How can a small protein cover a hydrophobic patch while accommodating the charged and polar groups around it? This site on a SpoIIAA-like protein from Comamonas mixes leucine, alanine, proline and phenylalanine surfaces with lysines, glutamines and exposed loop backbone.

The target sequence: MTCDLQRWPLVRSVYDQAMDLQHYSSQLDNWALWLARKEPFALLRIYRSAAALQHPEGSAPLAKAWLQNTVPRLKGAVMAMATVVPASEYETLKQFPAGKLLGINAELFVEEAEAMDWLTAQMAAYAAQH

The starting design, a three-helix minibinder: SDIEELEKFLNMPDKEKQLKIFLAPFGFDPDKKPTKDQLDLVDFAIEMLKERLEELKEEDAARQ

This is the structural model for those sequences.
Amino acid sequence: MTCDLQRWPLVRSVYDQAMDLQHYSSQLDNWALWLARKEPFALLRIYRSAAALQHPEGSAPLAKAWLQNTVPRLKGAVMAMATVVPASEYETLKQFPAGKLLGINAELFVEEAEAMDWLTAQMAAYAAQH
Amino acid sequence: SDIEELEKFLNMPDKEKQLKIFLAPFGFDPDKKPTKDQLDLVDFAIEMLKERLEELKEEDAARQ
Repeated sequence: MTCDLQRWPLVRSVYDQAMDLQHYSSQLDNWALWLARKEPFALLRIYRSAAALQHPEGSAPLAKAWLQNTVPRLKGAVMAMATVVPASEYETLKQFPAGKLLGINAELFVEEAEAMDWLTAQMAAYAAQH
Repeated sequence: SDIEELEKFLNMPDKEKQLKIFLAPFGFDPDKKPTKDQLDLVDFAIEMLKERLEELKEEDAARQ
């Protein structure tokens, strides 16, 4: 997993392979670091393989804690979130109401270019309102 | 509408399918029996979505 902050307020994360529990936990901790900047940001998440979507044994309690502690802080902080997944995973993942769970403007894509176009428009709309 | 979409998902009659849809974004194998911790996570997420649905309904009512 790589995370690029050079284009803040755009945060770009790339996931190439399955993570062990420690890397999974570090991924979740990154949200706290981004939120601590106290500046609204947009998130582009890119999963390059189905294996990269797999979470390690023991991840469920960490995900639950993250939902409890982090999701209430996302509204007003996350301009939008675009997630890019392999085409093979798209139909299953699009059925889950991720944006409603997190309380943010979120969309799912199979192409990075389309995700980036959408995200750019959402960042512009956010700036127009604030 | 967001209310209709969320109600459709939460009231899905096939609860086994609903569970598998929840397990996918957390990267769990849908062919394995979910662990107690995975079920606890799903239960918590369902309650969060129910709260979100009530918030959306309150917002919609305030606009009328």

All structures and binding effects here are computed rather than measured, and may be mistaken. Each mutant carries a mutation in the binder and is compared with the current lead, which is initially the starting design.

## Mutant 1: R52Q

Problem: What happens when R52Q removes a positive charge from helix 3?

Solution: Predicted binding is about the same, so the mutation is not kept. Glutamine lies against target K100 just as arginine does, which suggests that this contact does not depend on charge.

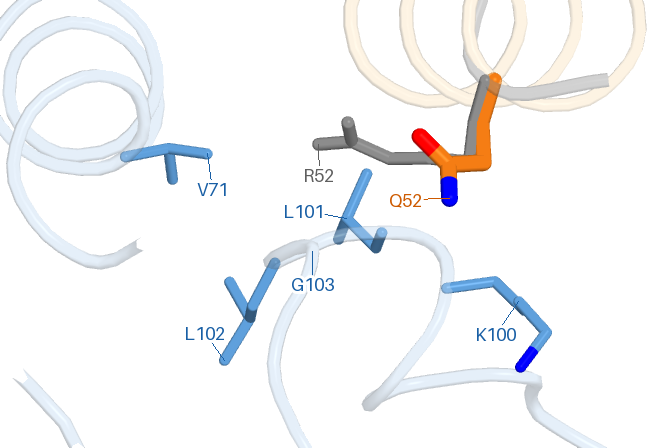
R52Q, with the old side chain in gray, the new one in orange, and target residues including V71, K100 and L101 in blue. Here and below, any dashes link polar atoms that lie close in one sampled model; the text counts only contacts that most of the models share.

## Mutant 2: L41N

Problem: L41N puts a polar amide on helix 3. How does the design respond?

Solution: Computed binding goes down, and L41 stays. Leucine nestles against target A60, A63 and K64. Asparagine keeps only A60, hydrogen bonding to its backbone, while binder F28 loses its own contact with A60. The new bond apparently cannot repay the lost nonpolar packing.

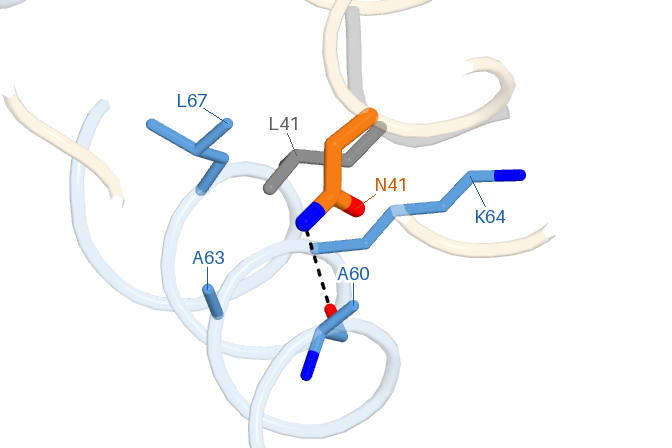
L41N beside target A60, A63, K64 and L67.

## Mutant 3: F44Q

Problem: What is the effect of F44Q, which trades a ring on helix 3 for an amide?

Solution: The predicted effect is neutral, and F44 remains. Phenylalanine covers target K64, L67 and Q68. Glutamine gives up L67 but adds a hydrogen bond to Q68, plausibly an even exchange on this partly polar surface.

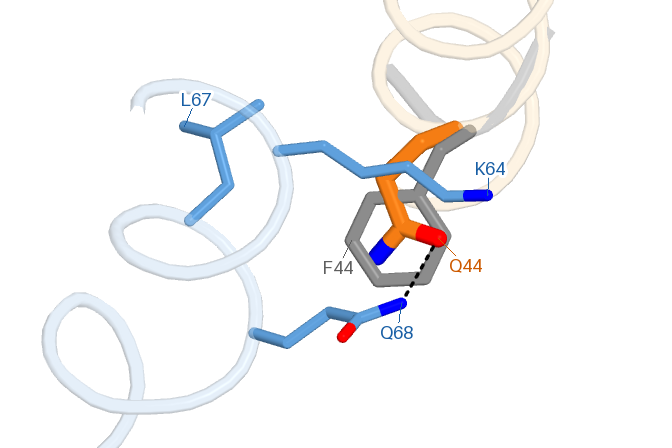
F44Q with target K64, L67 and Q68.

## Mutant 4: D40E

Problem: D40E lengthens an acidic side chain on helix 3. Does the reach matter?

Solution: Predicted affinity holds steady, leaving the current lead in place. Either acid only grazes target K64, so the extra methylene brings no firmer contact.

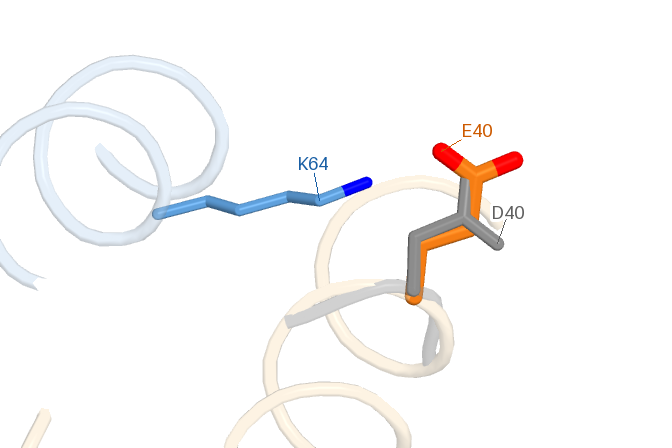
D40E near target K64.

## Mutant 5: F44W

Problem: How does a larger ring on helix 3, F44W, fare?

Solution: It underperforms in silico and is dropped. Tryptophan meets target K64, L67 and Q68 as phenylalanine does, but binder M48 loses touch with target L67 and V71. The added bulk probably disturbs its neighbour one helical turn away.

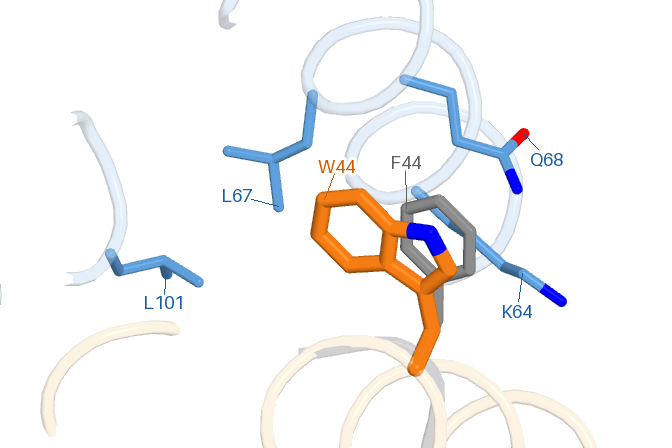
F44W with target K64, L67, Q68 and L101.

## Mutant 6: F26S

Problem: F26S replaces a ring on helix 2 with a small polar group. What follows?

Solution: Computed binding hardly moves, and F26 is retained. The backbone hydrogen bond to target H55 survives, while packing shifts from target A63 to H55 and binder F28 loses target A60. The main chain may matter more here than the ring.

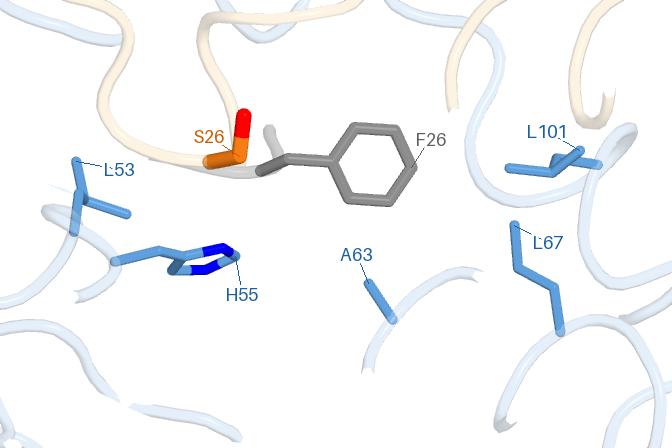
F26S among target L53, H55, A63, L67 and L101.

## Mutant 7: D37E

Problem: What does D37E, a longer acid early in helix 3, do?

Solution: The mutant ties with the current lead in silico and is set aside. Both acids rest against target P61, whose ring offers no charged partner to either.

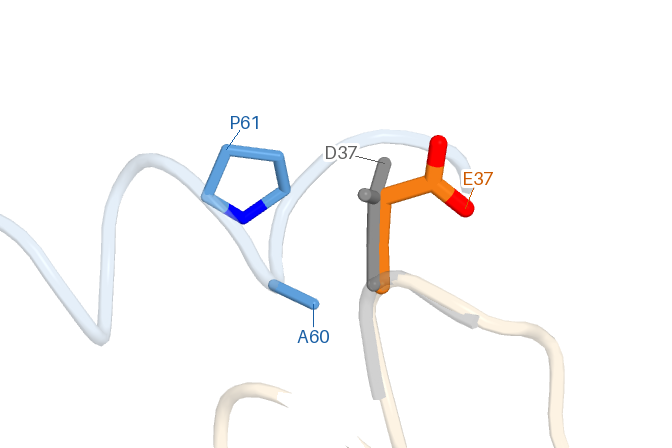
D37E beside target A60 and P61.

## Mutant 8: D2Q

Problem: D2Q neutralizes a charge on helix 1. How does the prediction respond?

Solution: Predicted affinity is essentially unchanged, so D2 stays. Aspartate forms a salt bridge with target K100. Glutamine remains against that lysine and hydrogen bonds to it, which seems an adequate substitute.

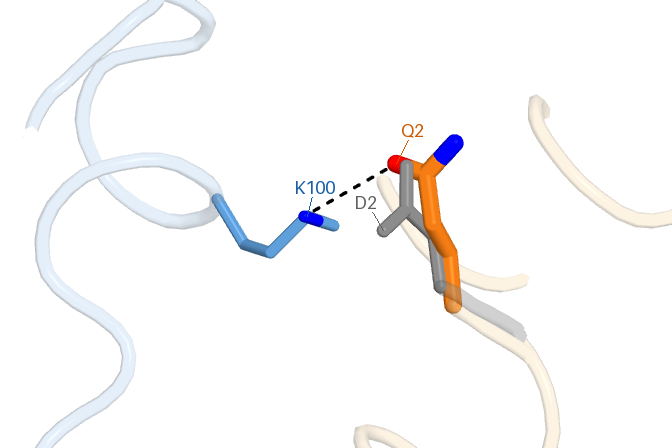
D2Q with target K100.

## Mutant 9: L41I

Problem: Does moving a side-chain branch on helix 3, through L41I, make a difference?

Solution: The mutant is predicted to bind about as tightly and is not adopted. Isoleucine keeps target A63 and K64 and exchanges A60 for L67. Unlike asparagine, it preserves a nonpolar surface of leucine's size, which likely explains the tolerance.

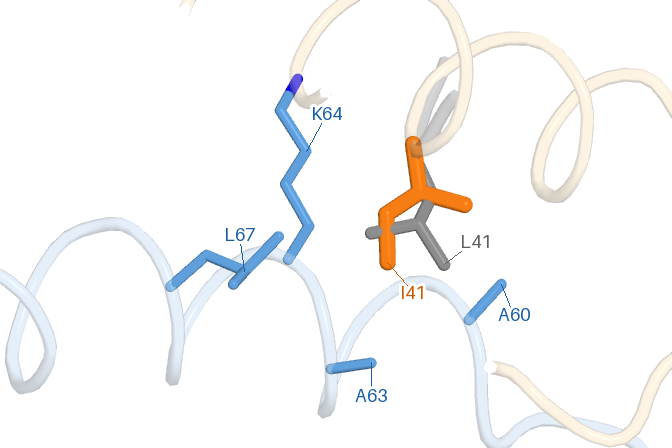
L41I against target A60, A63, K64 and L67.

## Mutant 10: F44V

Problem: F44V puts a smaller hydrophobic residue on helix 3. What is the result?

Solution: Computed binding stays level, and the current lead stands. Valine still reaches target K64, L67 and Q68, and binder L41 gains contact with L67. As with glutamine, the ring appears dispensable.

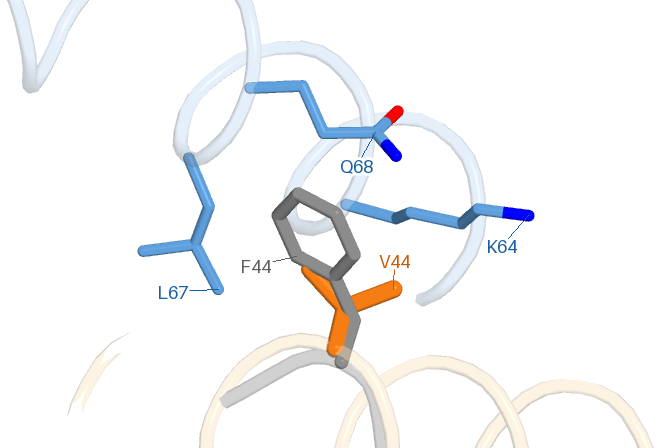
F44V with target K64, L67 and Q68.

## Mutant 11: F22W

Problem: What happens when F22W enlarges an aromatic residue on helix 2?

Solution: Predicted affinity falls, so F22 is kept. Both rings lie against target F96, and the contacts do not explain the difference. The larger indole may simply fit less comfortably.

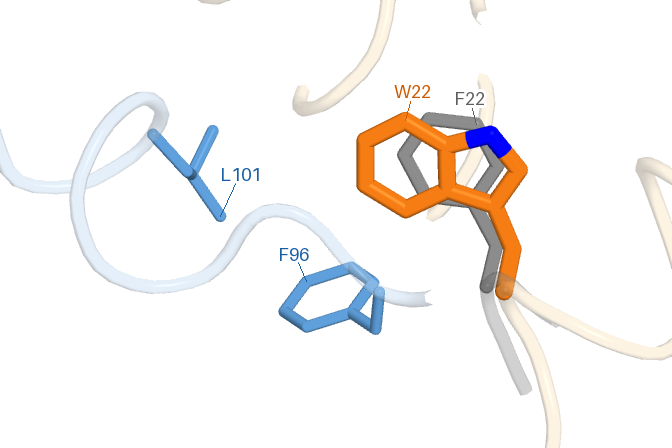
F22W near target F96 and L101.

## Mutant 12: F26M

Problem: How does F26M, a flexible nonpolar replacement on helix 2, compare?

Solution: The predicted effect is negligible, and the mutation is left behind. Methionine loses the contact with target A63 but preserves the backbone hydrogen bond to target H55, echoing the serine result.

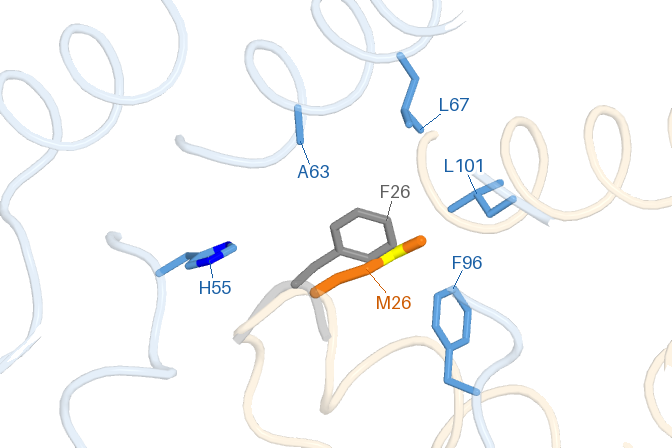
F26M among target H55, A63, L67, F96 and L101.

## Mutant 13: Q18K

Problem: Q18K adds a positive charge to helix 2. What follows?

Solution: The mutant is predicted to bind more tightly and becomes the current lead, so Q18K is carried forward. Neither glutamine nor lysine touches the target consistently, so the contacts leave this gain unexplained. An indirect effect on the binder's helix or electrostatics is possible.

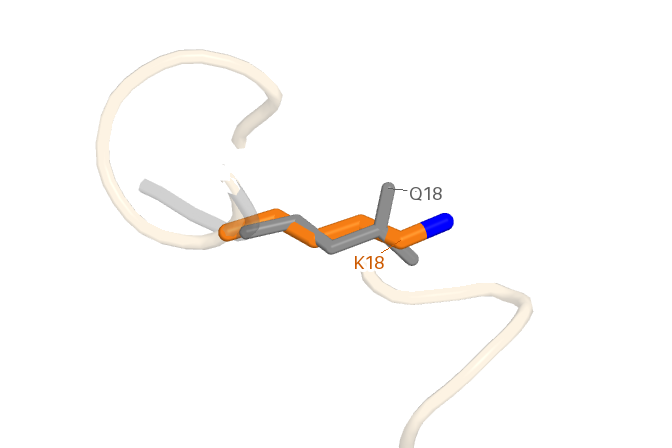
Q18K, with no target residue close enough to be drawn.

## Mutant 14: R52H

Problem: What is the effect of R52H, which places an imidazole on helix 3?

Solution: The predicted effect is negative, and R52 stays. Histidine still touches target K100, and binder A45 gains contact with target L101, so no lost contact accounts for the result. Since glutamine is tolerated in the starting design, a flexible chain may suit this position better than a short, rigid ring.

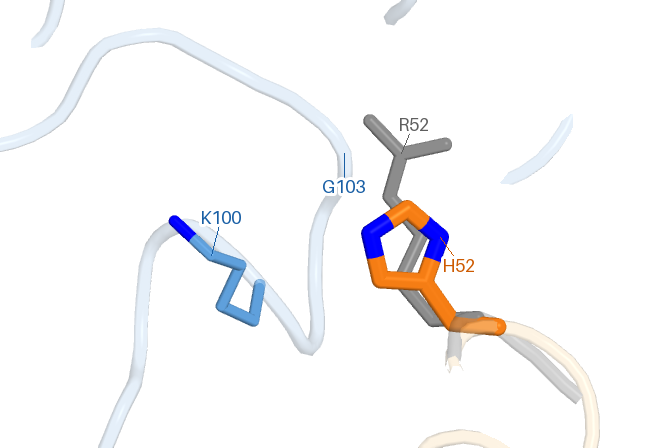
R52H beside target K100 and G103.

## Mutant 15: L41W

Problem: L41W brings a large aromatic group to helix 3. How does it fare?

Solution: This mutant is predicted to bind more weakly and is discarded. Tryptophan keeps target A63 and K64, loses A60, and reaches L67 and F96. Binder L6 gains target K100 and binder A45 gains target L101, while binder F26 exchanges target L67 for H55. Despite the added contacts, the ring probably distorts a fit suited to leucine or isoleucine.

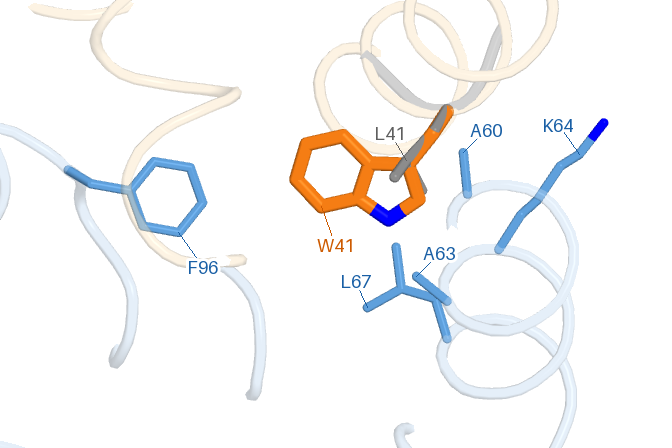
L41W with target A60, A63, K64, L67 and F96.

## Mutant 16: G27N

Problem: What happens when G27N adds a side chain to the loop after helix 2?

Solution: Computed binding goes down, and G27 remains. Glycine's backbone hydrogen bonds to the backbone of target H55, whereas asparagine merely brushes target Q54. Binder F26 now leans on H55 but loses its hydrogen bond to it, and the backbone of binder P25 forms one instead. F26 also leaves target L67, and binder F28 leaves target A60. Glycine likely permits a turn that aligns this whole segment.

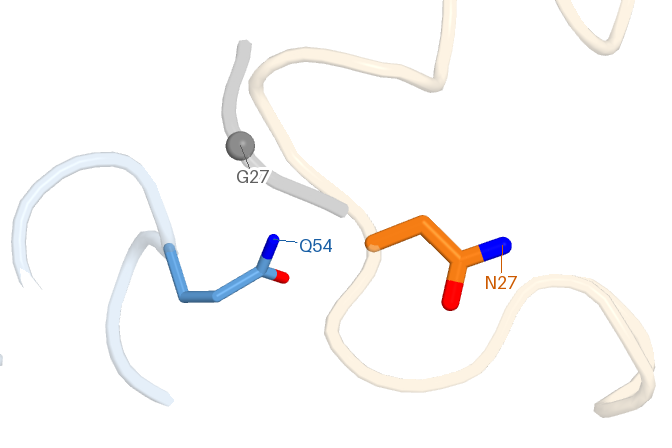
G27N near target Q54, with the old binder laid onto the new pose.

## Mutant 17: L41I

Problem: How does L41I on helix 3 behave with Q18K present?

Solution: Predicted affinity is again about equal, and L41 is retained. Isoleucine makes the same exchange of target A60 for L67 while holding A63 and K64, supporting the idea that size and hydrophobicity matter more than branching.

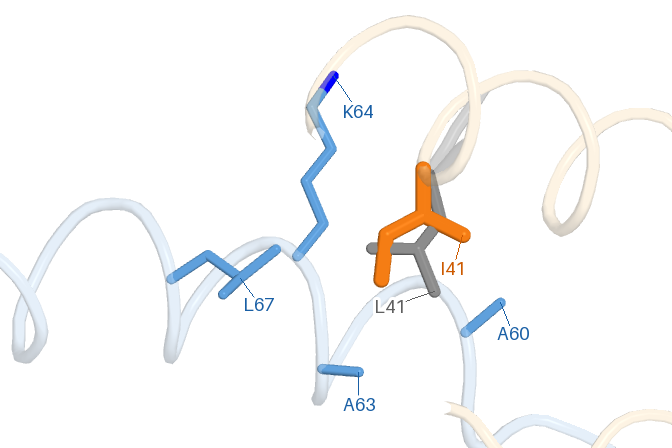
L41I beside target A60, A63, K64 and L67.

## Mutant 18: P25A

Problem: P25A replaces a proline in helix 2 with alanine. What is the result?

Solution: The mutant outperforms the current lead in silico and replaces it. Proline touches target L93 and F96, and alanine keeps only F96. Elsewhere, however, binder L6 gains target P97 and K100, and binder F26 gains target L101. Alanine restores a backbone NH and removes proline's constraint, which may let the helices settle more closely against the target.

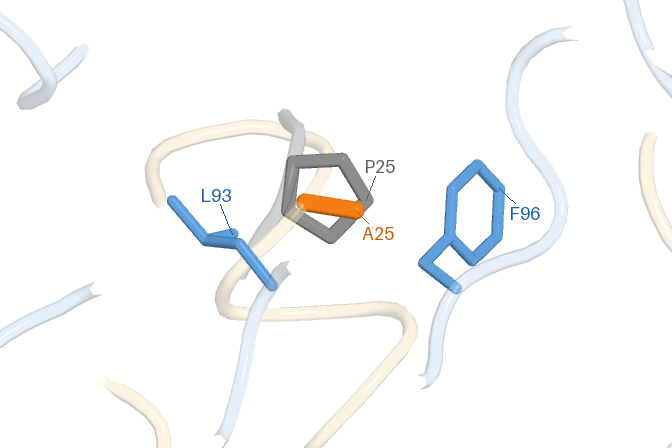
P25A with target L93 and F96.

## What the target wants

The best design overall combines Q18K and P25A. It is predicted to bind far more tightly than the starting design, and its interface is modelled with confidence.

Its sequence: SDIEELEKFLNMPDKEKKLKIFLAAFGFDPDKKPTKDQLDLVDFAIEMLKERLEELKEEDAARQ

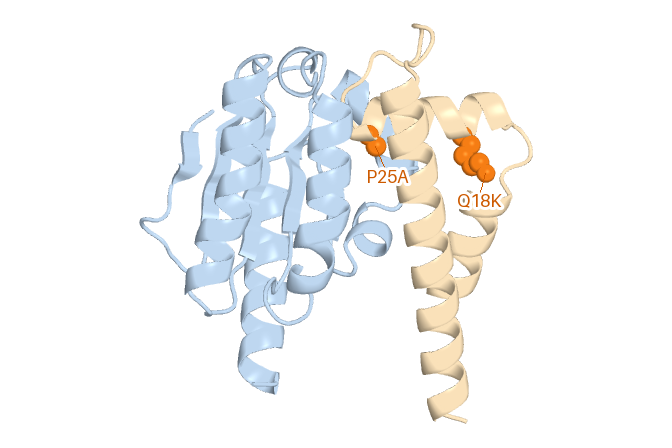
The final complex, with the target in pale blue, the binder in pale orange, and side chains that differ from the start as orange spheres.

The predictions favor a nonpolar centre that is filled without crowding. Binder F9, I21, F22 and A25 gather around target F96, and binder L6 and L49 meet target P97 and K100. Binder L41 covers target A60, A63 and K64, while binder M48 lies on target L67, V71 and L101. At the polar margins, binder D2 and D40 form salt bridges with target K100 and K64 respectively, and binder K17 hydrogen bonds to target Q95. Several of these positions are never mutated, so their importance is inferred from the structure alone.

Among the binder positions tested, the predictions favor leucine or isoleucine at 41, phenylalanine over tryptophan at 22, alanine over proline at 25, and glycine at 27 for backbone pairing with target H55. They also favor lysine at 18, for reasons that remain unclear. There is more freedom elsewhere: 26 accepts serine or methionine, 44 accepts glutamine or valine, 2 and 52 accept glutamine, and 37 and 40 accept either acid. The predictions argue against tryptophan at 22, 41 or 44, asparagine at 27 or 41, and histidine at 52.